The target is an HPt domain-containing protein from Peribacillus, and the sequence used here may be a single domain of it. Its binding site lay on a helical face that mixed hydrophobic and charged side chains.

Target sequence: MNLVNMEKYKNSLFGNIKNKLSNWLELDGGQTIPAKEIFRFLHSVKGTAGTLQLCGLTAITEQLLDGIDEDSERVWNRTELRNFLFELIEHTSKVIMHTLLSNDKQGHILAPQAFHEENEG

The starting design was a 66-residue helical minibinder: SPARRAIELLIAFFAKYPDLRDRAREAARRGDEEAFRRVVREMAAEDPRYDVPPLEEIARRLFRAD

Co-folded model of the target and the binder:
């Protein structure tokens, strides 16, 4: 896998995480998030992160999955969602920053204005 | 979407400003919406490219008890 393909797949994963986080944020207060949906998403992130050798993201998804029963009818309240979202945001930020630093020897660091360009949406 | 923009801003800001990140995480852990909104305003003061309204709308949604 060459560097360009690796970056494409990493950016796709980061985009998927951002989309899912934003979808969960847009649920109104009367809607709930089934634990099964969170489990399936984390399981998908773990597999993709492992293939891309994003060890930090793999580790955090494993920790989060340990707290979730796939067969549970449990739903998360706003406090649980809030804590989960910030945990995932922090670790995604660390992984993105680590990726940018690895690319530093080949060019410029991706600037915050990338979010002004409405990336993969 | 304002939520997607808010997520993008938080990810970028958490990577760049660890002290403000830690304060935002602590506010979230305690359910302290006012503390989180204060961090958002400090983020905007540090970097004018940060839009405050999407982050303030997210604060309202996240810190509201169910």
């Amino acid at each position: 896998m060459n560097l360009v393909n690796m970056e494409k797949y990493k950016n796709s994963l980061f985009g998927n995480i951002k989309n899912k986080l934003s979808n969960w944020l847009e649920l109104d207060g009367g809607q709930t998030i089934p634990a099964k949906e969170i489990f399936r998403f984390l399981h998908s992130v773990k597999g993709t992160a492992g293939t891309l050798q994003l060890c930090g993201l793999t580790a955090i998804t494993e920790q989060l999955l340990d707290g979730i029963d796939e067969d549970s009818e449990r739903v998360w309240n706003r406090t649980e969602l809030r804590n989960f979202l910030f945990e995932l945001i922090e670790h995604t930020s660390k992984v993105i920053m680590h990726t940018l630093l690895s690319n530093d020897k080949q060019g410029h660091i991706l600037a915050p204005q990338a979010f002004h360009e409405e990336n993969e949406g | 979407s304002p939520a997607r923009r808010a997520i993008e801003l938080l990810i970028a800001f958490f990577a760049k400003y660890p002290d403000l990140r830690d304060r935002a995480r602590e506010a979230a852990r305690r359910g302290d919406e006012e503390a989180f909104r204060r961090v958002v305003r400090e983020m905007a003061a540090e970097d004018p490219r940060y839009d405050v309204p999407p982050l303030e709308e997210i604060a309202r949604r996240l810190f509201r008890a169910d």

The binder's first helix lay against target Lys18, Leu21, Ser22 and Leu25 and continued across Ile89, Ser93 and Met97. Its other helices gathered around target Arg82 and Phe86, beside the acidic Glu87 and Glu90. All structures and changes in binding described here were computed, and none was measured.

## Mutant 1: p.Phe36Tyr

With p.Phe36Tyr, predicted affinity was about the same as for the starting design, which remained the current lead. Either ring, projecting from the binder's third helix, rested against target Phe86, and the added hydroxyl found no steady partner on the target.

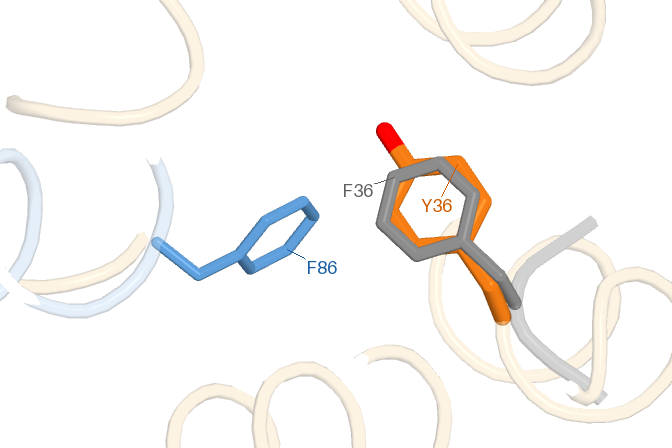
Binder mutation p.Phe36Tyr beside target Phe86, with the old side chain in gray, the new one in orange and the target in blue. The close-ups each come from a single predicted structure, whose polar contacts are dashed; only those that persist from model to model count as bonds in the text.

## Mutant 2: p.Arg25Met

The mutation p.Arg25Met gave higher predicted affinity and was carried forward. In the binder's second helix, Arg25 had lain against target Phe86 and Glu87 and formed salt bridges with Glu87 and Glu90. Methionine touched all of these without a charge, while binder Arg29 took over the salt bridges. A nonpolar side chain may have suited the edge of Phe86 better, particularly with a neighbour available to pair with the glutamates.

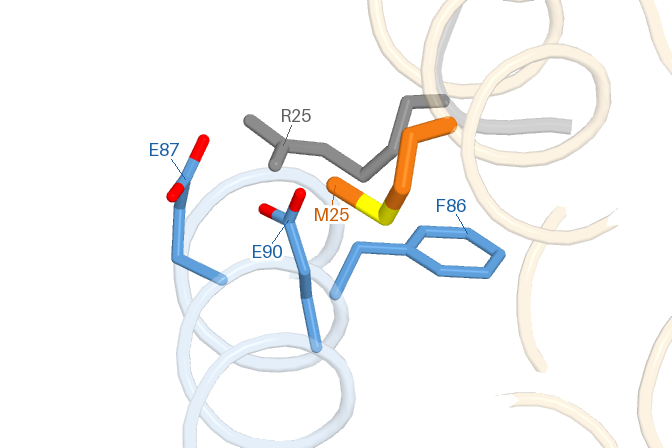
Binder p.Arg25Met with target Phe86, Glu87 and Glu90.

## Mutant 3: p.Ile11Asn

Predicted affinity was far lower with p.Ile11Asn, and the mutation was dropped. Ile11, in the binder's first helix, had fitted against target Lys18 and Ser93. Asparagine exchanged that packing for hydrogen bonds to target Thr92 and the backbone of Ile89, and binder Ala15 lost contact with target Met97. The new bonds probably could not repay the cost of taking an amide out of water and giving up hydrophobic contact.

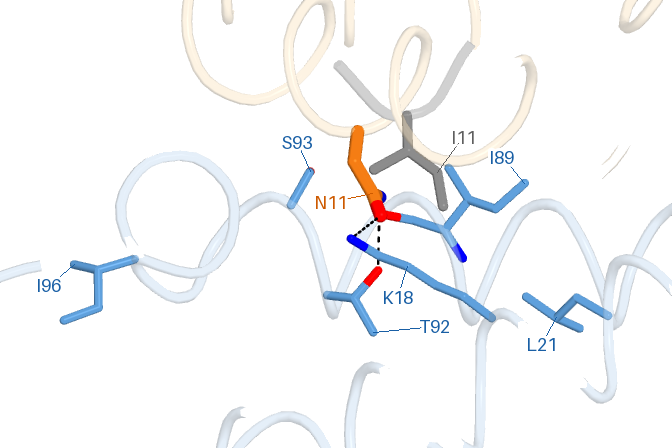
Binder p.Ile11Asn among target Lys18, Leu21, Ile89, Thr92, Ser93 and Ile96.

## Mutant 4: p.Ala15Met

Adding p.Ala15Met made predicted affinity higher, and this mutant became the current lead. One turn along the first helix from position 11, alanine had touched target Ser93 and Met97. Methionine kept those contacts and extended to Ile96, so its longer, flexible chain likely covered hydrophobic surface that a methyl group could not reach.

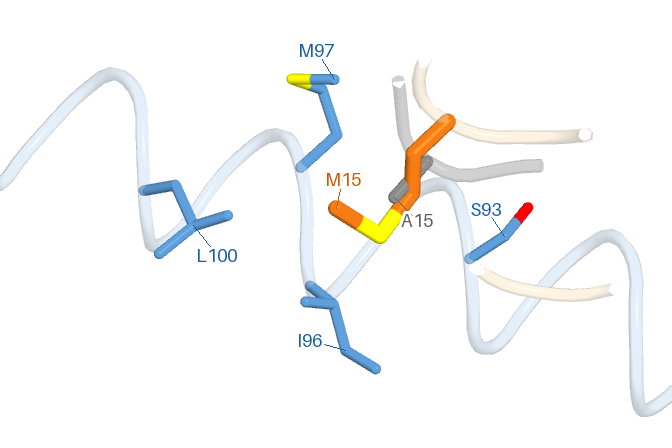
Binder p.Ala15Met with target Ser93, Ile96, Met97 and Leu100.

## Mutant 5: p.Arg49Gln

The loop mutation p.Arg49Gln left predicted affinity essentially unchanged and was not kept. Binder Arg49 had leaned on target His116, whereas glutamine had no lasting contact with the target. That peripheral interaction apparently contributed little.

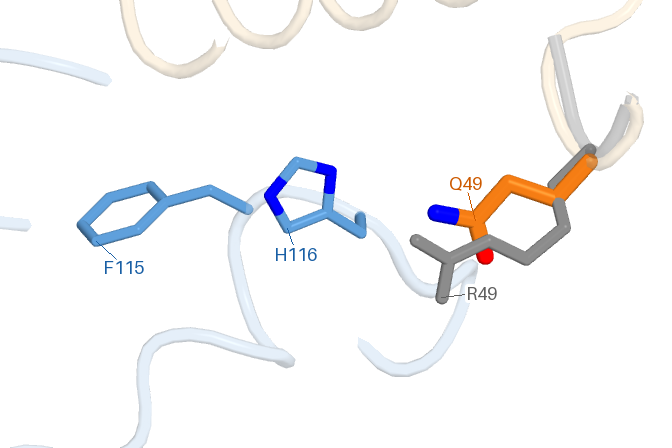
Binder p.Arg49Gln with target Phe115 and His116.

## Mutant 6: p.Ile11Leu

For p.Ile11Leu, predicted affinity was level with that of the current lead, so isoleucine stayed. Leucine preserved the contacts with target Lys18 and Ser93 and added Ile89 and Thr92. As an isomer of isoleucine, it may simply have redistributed the same hydrophobic bulk.

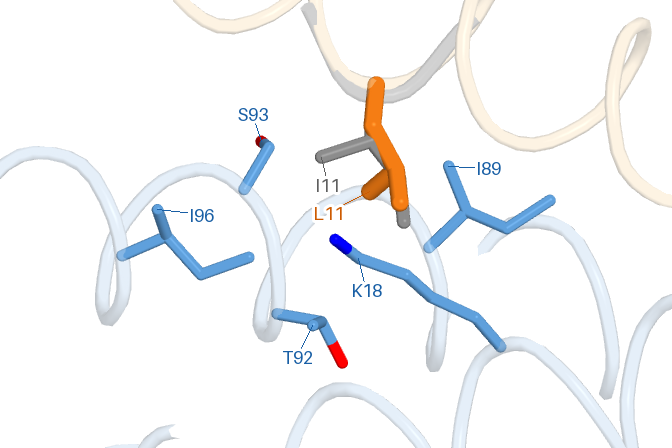
Binder p.Ile11Leu among target Lys18, Ile89, Thr92, Ser93 and Ile96.

## Mutant 7: p.Arg64Leu

The mutation p.Arg64Leu made no appreciable difference to predicted affinity and was set aside. Arg64, in the binder's C-terminal loop, had placed a positive charge near target Arg78. Leucine removed that charge but only grazed target Gly29 and Arg78. Any repulsion had probably been weak, as is common where water can screen the charges.

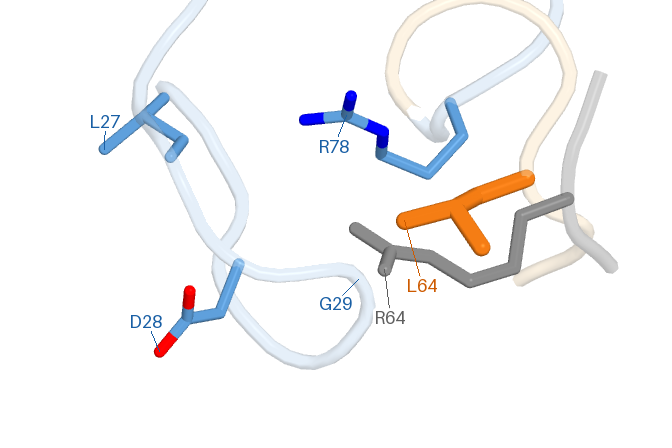
Binder p.Arg64Leu with target Leu27, Asp28, Gly29 and Arg78.

## Mutant 8: p.Met15Phe

With p.Met15Phe, predicted affinity was lower, and the current lead kept its methionine. The ring still met target Met97, but left Ser93 and Ile96 for Lys94, His98 and Leu101. Elsewhere, binder Ile11 gained contact with target Ile96 and Met97, and binder Arg29 lost its salt bridge to Glu90. This suggested that a rigid ring could not lie where methionine had, and that the interface shifted to accommodate it.

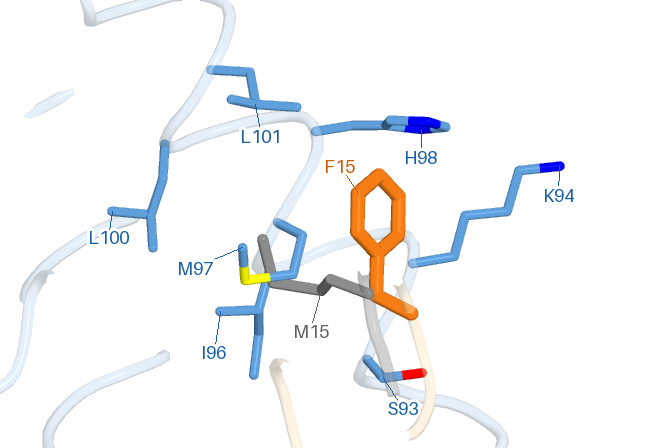
Binder p.Met15Phe with target Ser93, Lys94, Ile96, Met97, His98, Leu100 and Leu101.

## Mutant 9: p.Met15Tyr

The p.Met15Tyr mutant also had lower predicted affinity than the current lead and was discarded. Tyrosine lay against target Lys94, Met97 and Leu101, again giving up Ser93 and Ile96, and the same Arg29 salt bridge disappeared. The resemblance to phenylalanine pointed to the shape of the ring, more than the hydroxyl, as the likely difficulty.

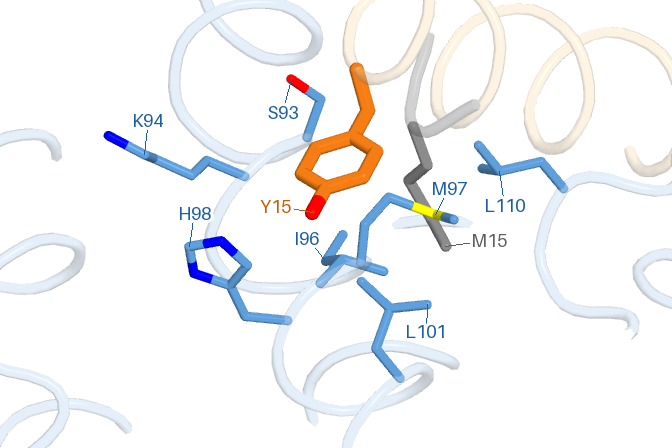
Binder p.Met15Tyr with target Ser93, Lys94, Ile96, Met97, His98, Leu101 and Leu110.

## Mutant 10: p.Met25Arg and p.Glu34Asp

Together, p.Met25Arg and p.Glu34Asp gave lower predicted affinity, and neither was retained. The restored arginine regained its salt bridges with target Glu87 and Glu90, but binder Arg29 lost its own with Glu90, and binder Phe63 came away from target Phe86. Position 34, in the third helix, had no steady target contact with either side chain. In light of mutant 2, the arginine was the likelier cause, although an effect of Asp34 could not be excluded.

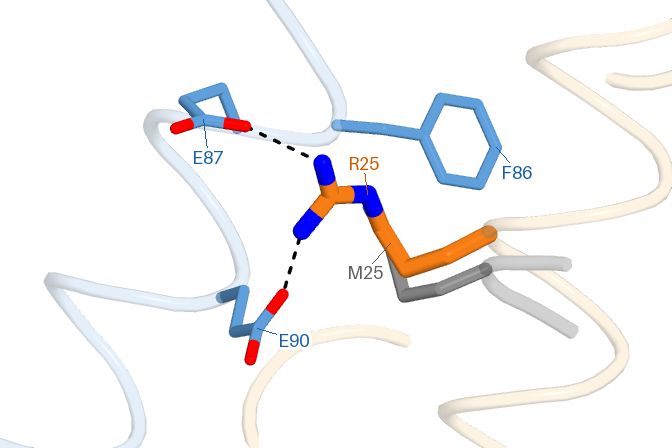
Binder p.Met25Arg with target Phe86, Glu87 and Glu90.

## Mutant 11: p.Arg4Lys and p.Ile7Asp

When p.Arg4Lys was combined with p.Ile7Asp, predicted affinity was far lower, and the current lead stood. In the binder's first helix, Arg4 had contacted target Lys18 and Ser22 and hydrogen-bonded to Asn19, while Ile7 had nestled among Lys18, Leu21, Ser22 and Leu25. The mutant could not be placed reliably on the target, so its contacts were unknown. Putting a carboxylate against leucines seemed the more damaging change, but the mutations were not tested separately.

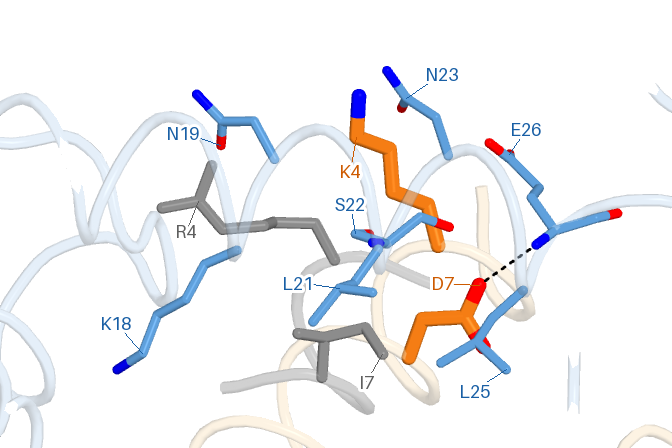
Binder p.Arg4Lys and p.Ile7Asp with target Lys18, Asn19, Leu21, Ser22, Asn23, Leu25 and Glu26.

## Mutant 12: p.Ser1Thr and p.Ile11Met

The pair p.Ser1Thr and p.Ile11Met resulted in lower predicted affinity and was not adopted. At the binder's N-terminus, threonine only brushed target Glu26, as serine had. Met11 added target Ile89 and Thr92 to the existing contacts with Lys18 and Ser93, just as leucine had done without penalty. The contacts therefore did not explain the decline, and it could not be assigned to either mutation.

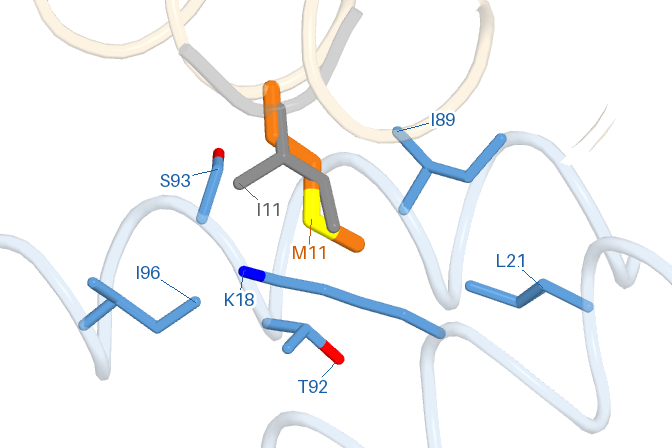
Binder p.Ile11Met among target Lys18, Leu21, Ile89, Thr92, Ser93 and Ile96.

## Mutant 13: p.Ile11Phe and p.Phe13Met

With p.Ile11Phe and p.Phe13Met, predicted affinity was higher, and both entered the current lead. Phe11 retained target Lys18 and Ser93 and also reached Leu21, Ile89, Thr92 and Ile96, spanning the helices of the site. Position 13 made no steady target contact before or after. Binder Phe14 gained contact with target Phe86, while binder Arg29 lost its salt bridges to Glu87 and Glu90. Fuller filling of a largely hydrophobic hollow by the ring was a plausible reason for the gain, though no mutant separated it from the effect of Met13.

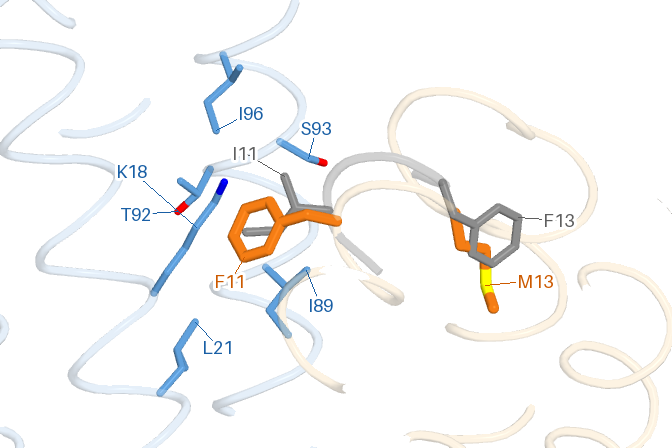
Binder p.Ile11Phe and p.Phe13Met with target Lys18, Leu21, Ile89, Thr92, Ser93 and Ile96.

## Mutant 14: p.Phe36Tyr

Tried in this new background, p.Phe36Tyr again left predicted affinity about where it was, and phenylalanine stayed. Tyrosine held the same contact with target Phe86. Contacts appeared elsewhere with target Asn77, Pro112 and Phe115, but brought no evident benefit.

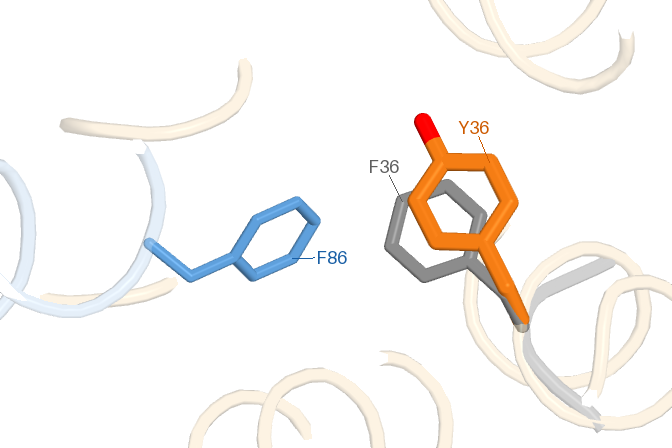
Binder p.Phe36Tyr beside target Phe86, with the old binder laid onto the new pose.

## Mutant 15: p.Glu8Asp

Predicted affinity held steady with p.Glu8Asp, which was not carried forward. Glu8, in the binder's first helix, had both lain along target Lys18 and formed a salt bridge with it. The shorter aspartate kept only the salt bridge, suggesting that the extra packing was dispensable.

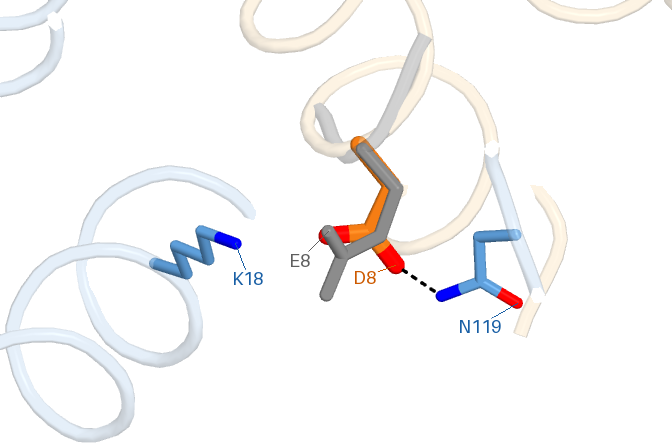
Binder p.Glu8Asp with target Lys18 and Asn119.

## Mutant 16: p.Ala24Val and p.Ala65Pro

Combining p.Ala24Val with p.Ala65Pro produced no clear change in predicted affinity, and the current lead was retained. In the second helix, valine settled against target Phe86, which alanine had only skimmed. In the terminal loop, Pro65 gained a backbone hydrogen bond to target Arg78, where alanine had had no steady contact. These additions were either minor or offset by costs that the contacts did not reveal.

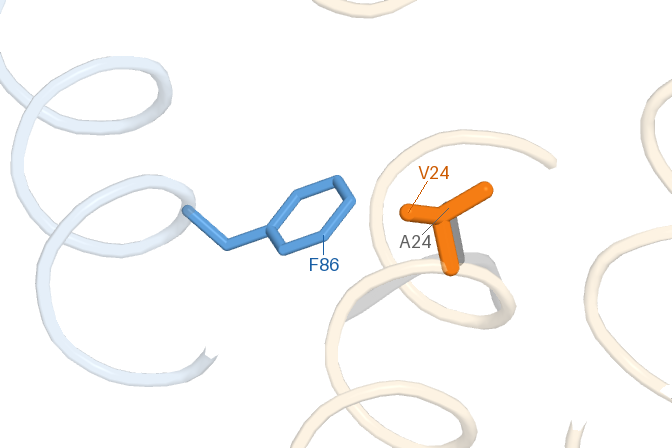
Binder p.Ala24Val beside target Phe86.

## The final design

The best design overall was mutant 13, which carried p.Ile11Phe, p.Phe13Met, p.Ala15Met and p.Arg25Met. Its predicted affinity was far higher than that of the starting design, and its interface was modelled with confidence.

Final sequence: SPARRAIELLFAMFMKYPDLRDRAMEAARRGDEEAFRRVVREMAAEDPRYDVPPLEEIARRLFRAD

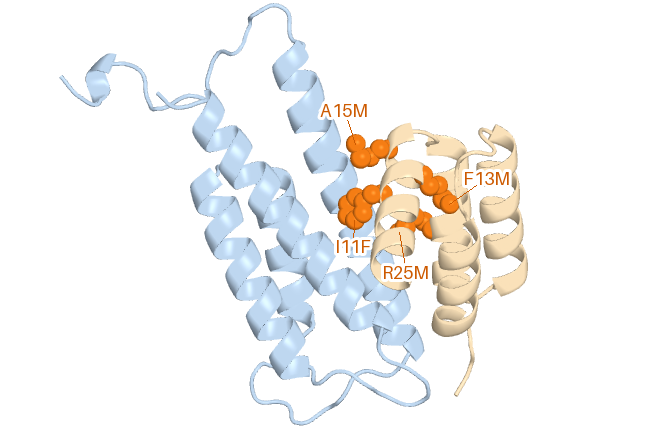
The whole final complex, with the target in pale blue, the binder in pale orange and the side chains that differ from the start as orange spheres.

## What this target wants from a binder

The predictions favored a hydrophobic face on the binder's first helix, with each side chain shaped to its place. Ile7 covered target Leu21 and Leu25, Phe11 (introduced together with Met13) reached from Leu21 to Ile89 and Ile96, and a flexible Met15 lay over Ser93, Ile96 and Met97. Binder Leu10 and Phe14 completed this face at target Ile89, although neither was varied.

A second cluster surrounded target Phe86 with binder Phe14, Met25, Ala28, Phe36 and Phe63. Methionine was favored over arginine at position 25 despite the neighbouring target glutamates, and position 36 accepted either phenylalanine or tyrosine. Polar contacts lined the rim, including binder Arg4 with target Asn19, either acidic residue at binder position 8 with target Lys18, and binder Asp66 with target Arg78.

The predictions argued against a small polar residue such as asparagine at binder position 11, phenylalanine or tyrosine at 15 and, less certainly, methionine at 11 or a negative charge at 7. Changes to the contacts of loop positions 49, 64 and 65 made little difference. Higher predicted affinity went with well-fitted nonpolar side chains at the centre of the site, even when salt bridges were lost along the way.